Stepwise mutation of a nanobody against a mycobacterial VbhA domain protein

The target is an antitoxin VbhA domain-containing protein from Mycobacterium.

Target sequence: MDSELTAMWAYVDARSRRLSLADRLAVRNAIASSVLEGSRPDAVSIDLLVEFACGAITIEQYRARVLADVRPRREINEHSRPN

Starting nanobody, numbered sequentially along the chain: QLQLVESGGGLVQAGGSLRLSCTASGRTSVMGWFRQGPGKEREFVALITWSSGSTYYADSVKGRFTISRDNAKNTLYLQMNSLKSEDTAVYYCAAGSRKNPGGRRNVYWGKGTRVTVSS

Here is the predicted structure of the unmutated complex.
């Protein structure tokens, strides 16, 4: 569990390194909120969040990509979503 | 219902230090600190996991702030050193409870403790 969170944060740091201060803050806020809720964002979710935060995709594209990526990972009744 | 009580806020001069505390009424899986400065959105400050004690910090506080916990007391700490005027904020303790049947944790927030850093 904690080794997965460590790898996740390392990935967040690497992907957000060149973002503006404001975009990096927004990404880290969203990830921290998700972790508090019991989510473990994967690389795809983090990539989408970074693309949205820097303006590479719109909010509508982000929502559509998140919905398309929502699949059972462990059990059908578990749900994980970016904040 | 999980209750979180913060303490330790106050007025301090720039360059000074404060230690915040947050006592939880029950077991938690992840705890952290967030802050909201005047006219700003709430921002992440630090997180710590229950099991490993792994810590994560916002860039703006790395090297100056240290999050820690006392498992026996269900108490979270934030040691804040080298304080700057931009650290002025209401600091909120946050905690994720045990998982709900749907796989999500309820997130609980304290009422906040005010930190004012004067120049």
């Amino acid at each position: 569990m904690d080794s997965e969170l460590t790898a996740m944060w390392a990935y967040v740091d690497a992907r957000s390194r060149r973002l503006s201060l404001a975009d990096r803050l927004a990404v880290r806020n969203a990830i921290a909120s998700s972790v508090l809720e019991g989510s473990r964002p994967d690389a795809v979710s983090i990539d989408l969040l970074v693309e949205f935060a820097c303006g590479a995709i719109t909010i509508e594209q982000y929502r559509a990509r998140v919905l398309a990526d929502v699949r059972p990972r462990r059990e059908i009744n578990e749900h994980s979503r970016p904040n | 219902q999980l209750q979180l009580v913060e303490s330790g806020g106050g007025l301090v001069q720039a360059g000074g230090s404060l230690r915040l505390s947050c006592t939880a009424s029950g077991r938690t899986s992840v705890m952290g600190w967030f802050r909201q400065g005047p006219g700003k959105e709430r921002e992440f400050v630090a997180l710590i996991t229950w099991s490993s004690g792994s810590t994560y910090y916002a860039d703006s506080v790395k090297g100056r702030f240290t999050i820690s916990r006392d498992n026996a007391k269900n108490t979270l700490y934030l040691q804040m050193n080298s304080l700057k005027s931009e650290d002025t904020a209401v600091y909120y303790c946050a905690a994720g409870s045990r998982k709900n049947p749907g796989g999500r944790r309820n997130v609980y927030w304290g009422k906040g403790t005010r930190v004012t850093v004067s120049s």

Every structure and binding outcome described here is computed rather than measured.

Step 1 mutates the binder's valine 30 to isoleucine, serine 54 to threonine and lysine 99 to arginine. Val30 rests against target Val35 and Leu36, Ser54 grazes target Asp2 and Thr6, and Lys99 has no steady partner. Predicted binding is improved, and the variant becomes the working design. Ile30 keeps the same neighbours, Thr54 hydrogen-bonds to Asp2, and Arg99 bonds to the backbone of target Gly38 despite lying near target Arg40. Binder Phe44 also meets target Trp9. The added bonds may help, but no single mutation can be credited.

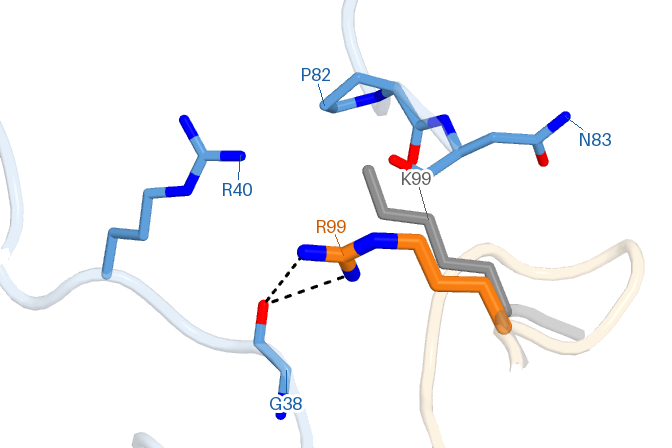
Lysine 99 to arginine, with the old side chain in gray, the new one in orange and target residues, including Gly38 and Arg40, in blue. These views use one predicted model apiece and draw its polar contacts as dashes; the text follows the consensus of the predictions, so the two can differ.

Step 2 changes threonine 54, hydrogen-bonded to target Asp2, to arginine. The variant ranks lower and is dropped. Arg54 touches Asp2 without bonding to it, and binder Tyr56 loses its bond to the backbone of target Thr6. These losses appear to outweigh a new salt bridge between binder Arg104 and target Glu37.

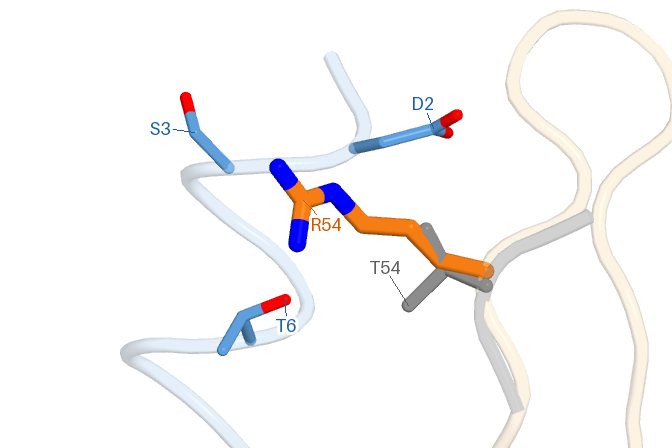
Threonine 54 to arginine, beside target Asp2, Ser3 and Thr6.

In step 3, the mutation is arginine 105 to asparagine. Arg105 lies against target Glu37 and Gly38 and shares a backbone-to-backbone hydrogen bond with Glu37. Predicted binding is improved, so Asn105 is kept. It preserves that bond and adds one to the backbone of target Leu36, while binder Ala94 and Trp109 close in on Leu36 and binder Arg99 leaves Gly38 and Arg40. The short amide probably reaches the target's main chain while allowing closer packing around the leucine.

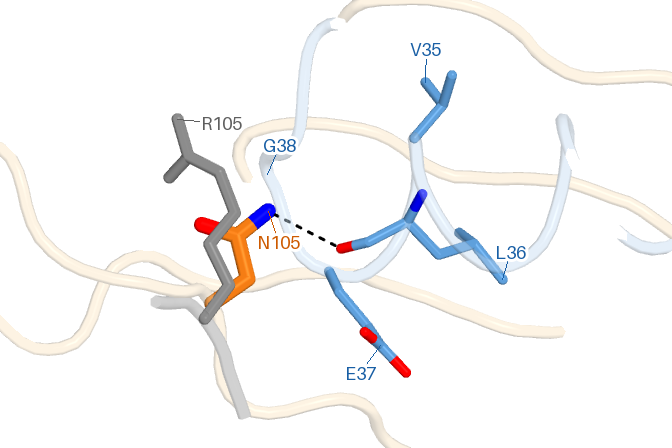
Arginine 105 to asparagine, with target Val35 through Gly38.

Step 4 converts threonine 49, which touches and hydrogen-bonds to target Asp2, to serine. Predicted binding is essentially unchanged, and Thr49 stays. Ser49 only brushes Asp2, suggesting that this particular bond contributes little.

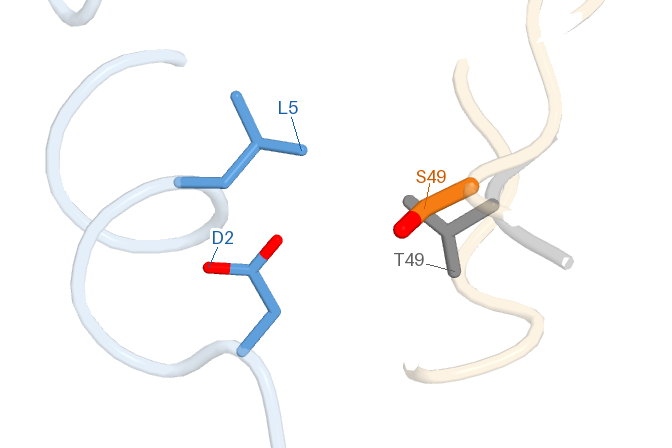
Threonine 49 to serine, near target Asp2 and Leu5.

Step 5 pairs threonine 49 to asparagine with alanine 94 to isoleucine. The old residues contact target Asp2 and Leu36, respectively. The pair ranks lower and is set aside. Asn49 gives up Asp2 and merely grazes target Leu5. Ile94 still meets Leu36, but binder Trp109 no longer does, and binder Tyr56 loses its bond to target Thr6. Crowding by the branched isoleucine is plausible, though not isolated.

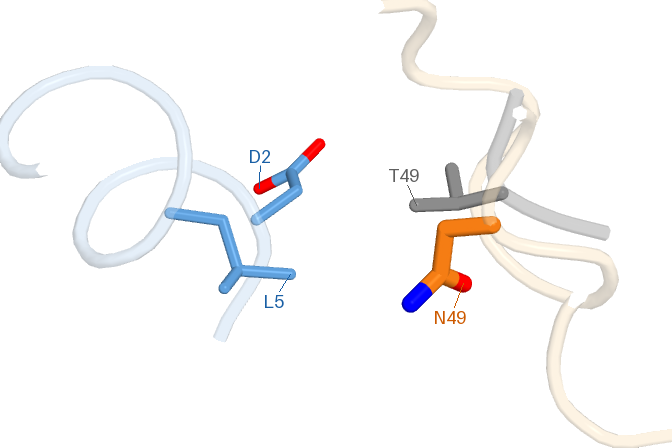
Threonine 49 to asparagine, with target Asp2 and Leu5.

Step 6 mutates serine 51 to tyrosine and threonine 54 to isoleucine. In the working design, both now only skim target Asp2, and Thr54 also skims target Thr6. Predicted binding is reduced, and neither is kept. Tyr51 gains no contact, Ile54 presses on Asp2, and binder Trp109 leaves target Leu36. Larger, less polar groups may be poor neighbours for a carboxylate.

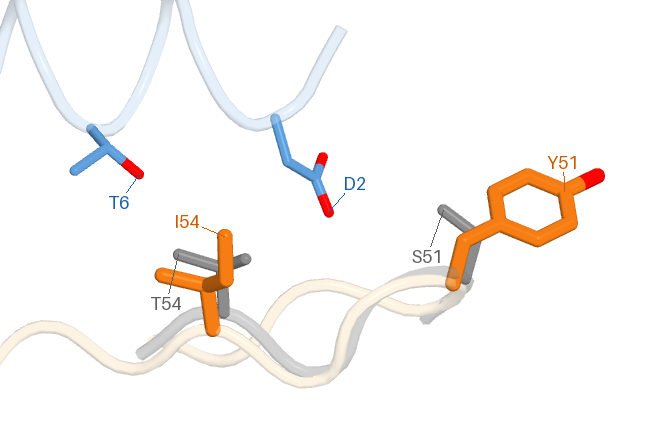
Threonine 54 to isoleucine and serine 51 to tyrosine, near target Asp2 and Thr6.

Step 7 takes asparagine 105, bonded to the backbones of target Leu36 and Glu37, to lysine. This ranks lower, so Asn105 remains. Lys105 lies along target Glu37 and Gly38 without those bonds, and binder Trp109 parts from Leu36. New bonds from binder Ser51 and Ser52 to target Asp2 apparently cannot replace the main-chain anchoring.

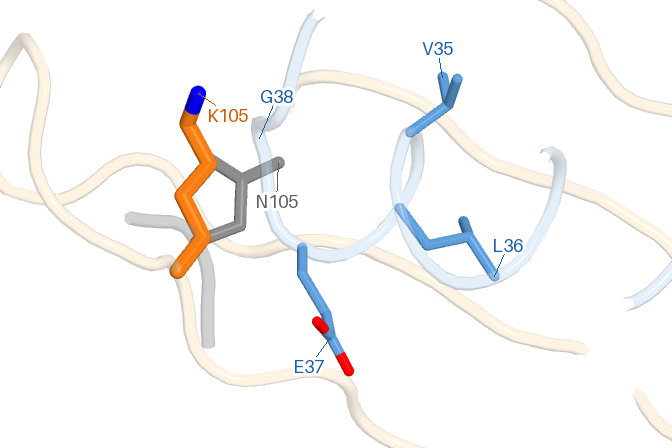
Asparagine 105 to lysine, alongside target Val35 through Gly38.

Step 8 combines threonine 54 to asparagine, alanine 94 to methionine and asparagine 105 to serine. On the target, Thr54 grazes Asp2 and Thr6, Ala94 touches Leu36, and Asn105 bonds to Leu36 and Glu37. Predicted binding is greatly reduced, and the set is discarded. No reliable binding geometry emerges, so new contacts cannot be assigned. Disturbing the surroundings of Leu36 from both positions 94 and 105 is one possible cause.

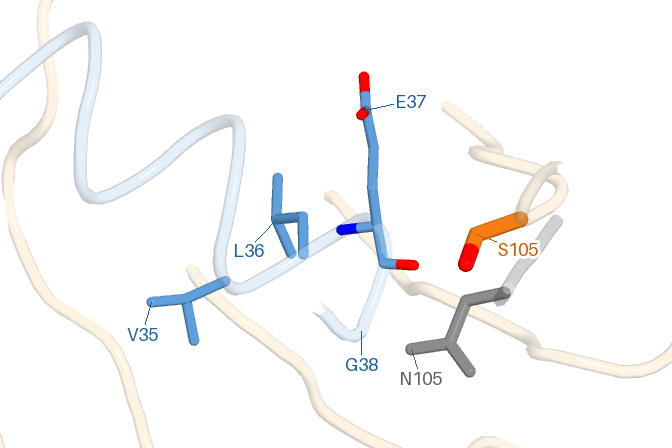
Asparagine 105 to serine, overlaid on the earlier design's pose with target Val35 through Gly38.

Step 9 returns isoleucine 30 to valine, threonine 54 to serine and asparagine 105 to arginine. Ile30 now touches only target Leu36, and the others sit as before step 8. The variant ranks lower and is not retained. Val30 reaches target Val35 as well, and Ser54 meets target Asp2, but Arg105 lacks the bond to Leu36. Binder Phe44, Tyr57 and Ala94 lose contacts with target Trp9, Arg28 and Leu36, respectively. Step 3 suggests that removing Asn105 is part of the cost.

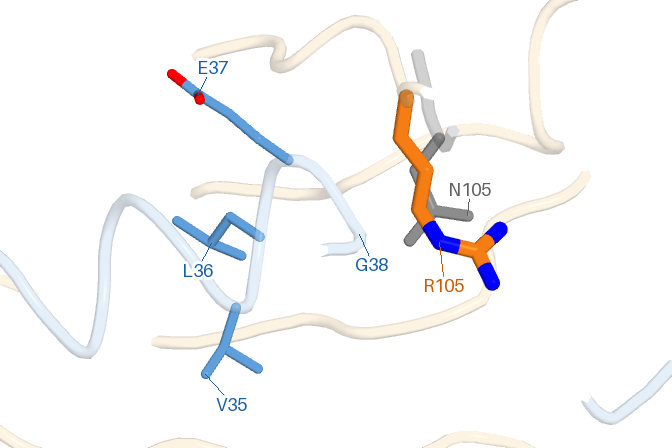
Asparagine 105 to arginine, with target Val35 through Gly38.

Step 10 changes serine 52 to lysine and valine 107 to arginine. Ser52 hydrogen-bonds to target Asp2, and Val107 sits against target Leu36 and Glu37. With predicted binding reduced, the working design stands. Lys52 bonds to Asp2 through the backbone, and Arg107 adds a salt bridge to Glu37 and a hydrogen bond to target Ser33. However, Leu36 loses its bond to binder Asn105 and its contact with binder Trp109, which may matter more than the new charge pair.

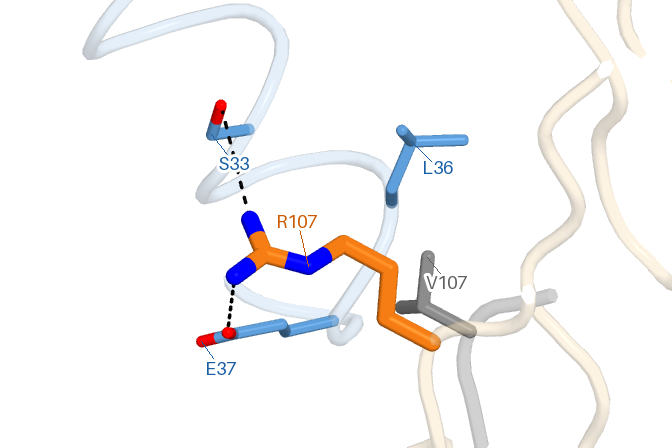
Valine 107 to arginine, among target Ser33, Leu36 and Glu37.

Step 11 mutates leucine 47 to glutamine, serine 51 to alanine and glycine 96 to alanine. Leu47 covers target Ala32, Val35 and Leu36, while Ser51 and Gly96 lightly touch target Asp2 and Leu36, respectively. The variant ranks far lower and is dropped. Gln47 hydrogen-bonds to target Trp9, Ala51 has no steady partner, and Ala96 meets Leu36. Binder Ala94 and Trp109 lose Leu36, and binder Phe44 loses Trp9. A polar amide in place of the leucine's hydrophobic packing is a likely, though unisolated, cause.

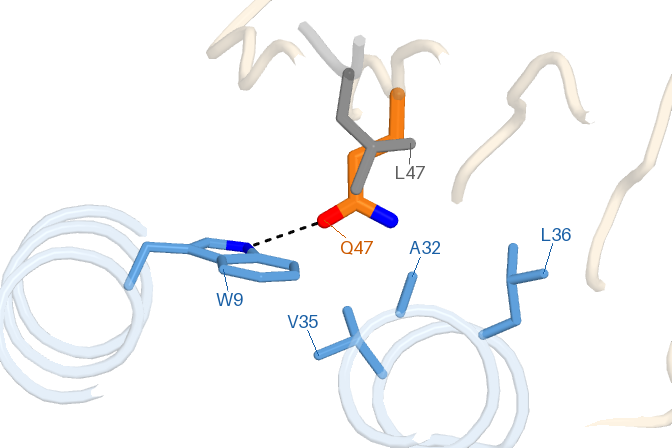
Leucine 47 to glutamine, with target Trp9, Ala32, Val35 and Leu36.

Step 12 changes only isoleucine 30, which touches target Leu36, to valine. Predicted binding is improved, and Val30 is carried forward. It contacts both target Val35 and Leu36, and the binder shifts. Its Thr54 reaches target Leu5 and its Tyr56 bonds to target Asp13, while its Phe44 and Thr49 release target Trp9 and Asp2. The smaller side chain seems to seat better on the helix, an effect that the grouped mutations of steps 1 and 9 may have masked.

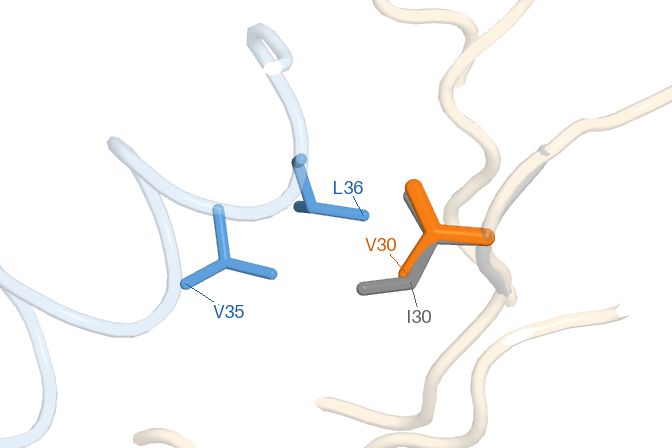
Isoleucine 30 to valine at target Val35 and Leu36, with the old binder overlaid on the new pose.

Step 13 converts arginine 98, which has no stable target contact, to isoleucine. The result ranks lower, and Arg98 stays. Ile98 likewise has no partner, and although the binder moves, the contacts do not explain the decline.

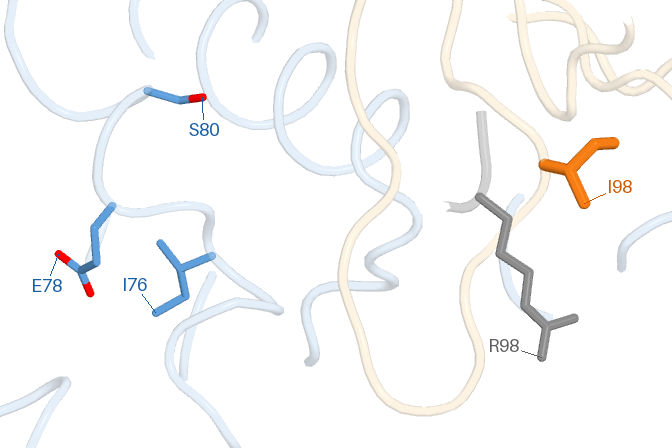
Arginine 98 to isoleucine, with target Ile76, Glu78 and Ser80.

Step 14 takes proline 101, also without a lasting target contact, to glycine. Predicted binding is about the same, and Pro101 is retained. Gly101 finds no partner either, so proline's rigidity seems to matter little here.

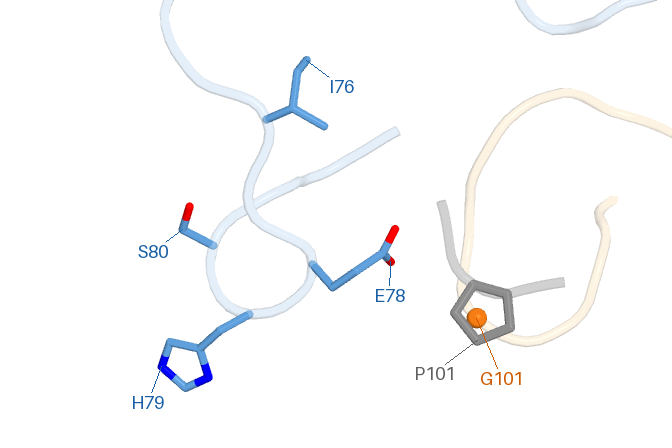
Proline 101 to glycine, with target Ile76, Glu78, His79 and Ser80.

In step 15, the mutation is tyrosine 108 to leucine, at a position with no steady target contact. Predicted binding is sharply reduced, so Tyr108 stays. Leu108 is similarly unengaged, binder Thr54 loses target Leu5, and binder Asp59 gains a salt bridge with target Arg28. These changes hardly explain so large an effect; the aromatic ring may support the binder's own loop.

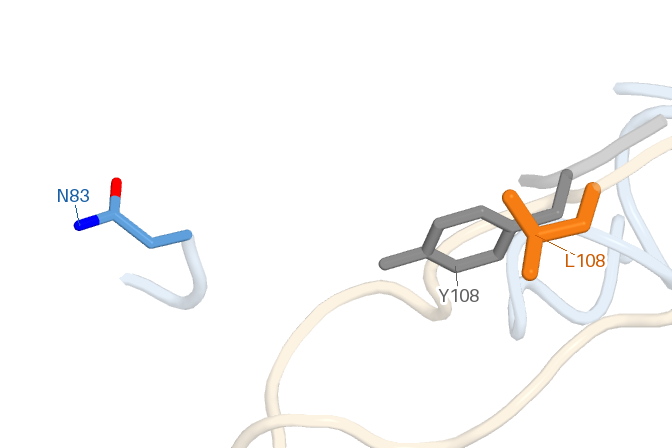
Tyrosine 108 to leucine, shown with target Asn83.

Step 16 combines threonine 54 to glutamate, arginine 104 to valine and asparagine 105 to valine. On the target, Thr54 bonds to the Asp2 backbone and touches Leu5, Arg104 forms a salt bridge with Glu37, and Asn105 bonds to Leu36 and Glu37. The combination ranks far lower and is discarded. In a shifted pose, Glu54 bonds to target Thr6 but lies near the negative Asp2, Val104 disengages, and Val105 touches Glu37 without hydrogen bonds. Charge repulsion and lost anchoring could both contribute.

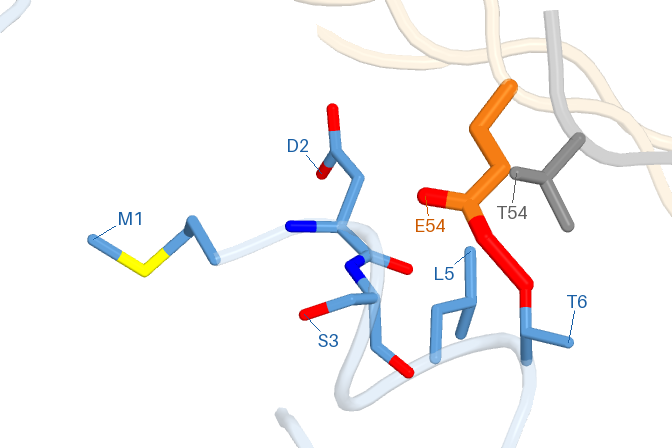
Threonine 54 to glutamate, near target Asp2, Leu5 and Thr6.

Step 17 mutates serine 29 to asparagine and threonine 49 to aspartate. Ser29 has no regular partner, and Thr49 now just grazes target Leu5. The variant ranks higher and becomes the working design. Binder Asn29 makes no steady contact, whereas Asp49 rests against Leu5 and forms a salt bridge with target Arg40. That pairing probably outweighs repulsion from nearby target Asp2, although the mutations are not tested separately.

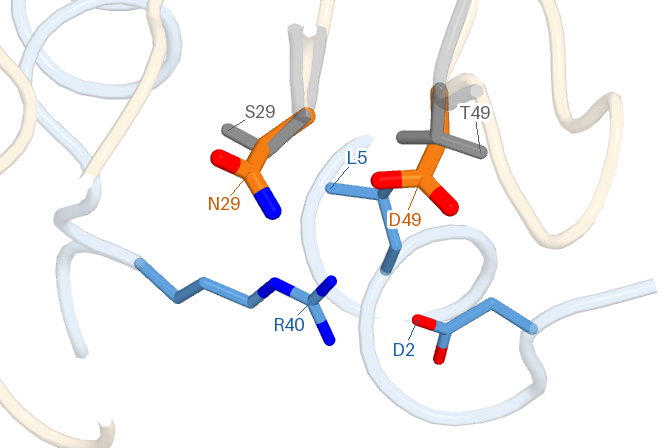
Threonine 49 to aspartate and serine 29 to asparagine, with target Asp2, Leu5 and Arg40.

Step 18 changes threonine 54 to serine and asparagine 106 to aspartate. Thr54 holds the target's Asp2 backbone and Leu5, while Asn106 has no steady contact. Predicted binding is reduced, and neither is adopted. Ser54 only brushes target Asp2, Leu5 and Thr6, and Asp106 stays unengaged. Threonine's methyl group may steady this contact, though the added charge could also matter.

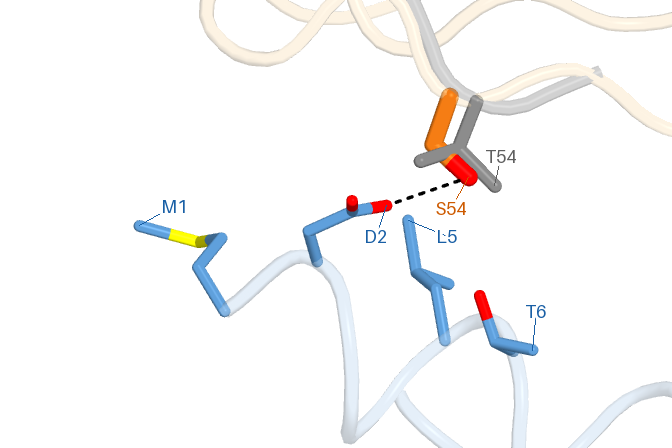
Threonine 54 to serine, beside target Met1, Asp2, Leu5 and Thr6.

Step 19 converts arginine 104, by now only grazing target Glu37, to glycine. Predicted binding is effectively unchanged, and Arg104 stays. Gly104 also grazes Glu37, and binder Trp109 loses target Leu36. Neither the arginine side chain nor that tryptophan contact appears essential.

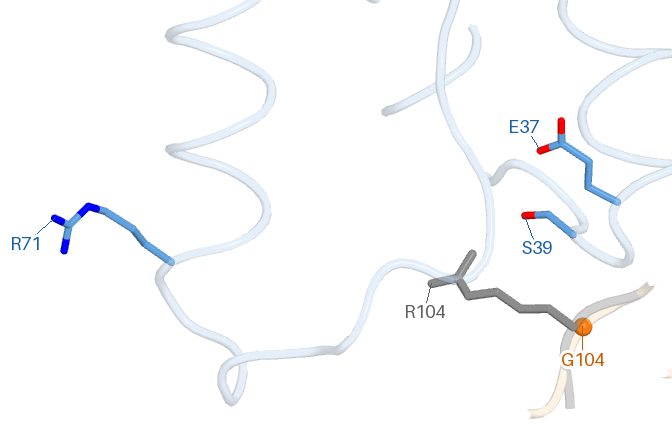
Arginine 104 to glycine, with target Glu37, Ser39 and Arg71.

The best design is that of step 17, which differs from the start by Asn29, Asp49, Thr54, Arg99 and Asn105. It ranks far higher than the starting nanobody, and its interface is predicted with confidence.

Final sequence: QLQLVESGGGLVQAGGSLRLSCTASGRTNVMGWFRQGPGKEREFVALIDWSSGTTYYADSVKGRFTISRDNAKNTLYLQMNSLKSEDTAVYYCAAGSRRNPGGRNNVYWGKGTRVTVSS

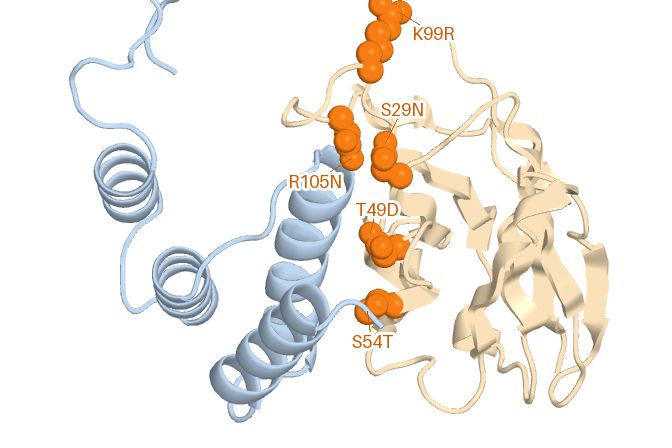
The final complex, with the target in pale blue, the binder in pale orange and side chains that differ from the start as orange spheres.

The predictions favor a binder that covers the target's helical Ala32, Val35 and Leu36 with closely fitting nonpolar side chains, here Val30, Phe34, Phe44, Leu47, Ala94 and Val107. Beside this patch, they favor asparagine at binder position 105, bonded to the main chain of target Leu36 and Glu37. At the edges, they favor threonine at 54 against target Asp2 and Leu5, and probably aspartate at 49 opposite target Arg40. Binder Tyr56 adds bonds to target Asp13 and Arg28, and binder Asp59 pairs with target Arg24, though neither is varied.

The predictions disfavor long basic side chains at binder positions 54 and 105 and, on the weaker evidence of combined mutations, a polar residue at 47, bulk at 94, an acid at 54 and arginine at 107. They also favor keeping binder Arg98 and especially Tyr108, even though neither steadily touches the target.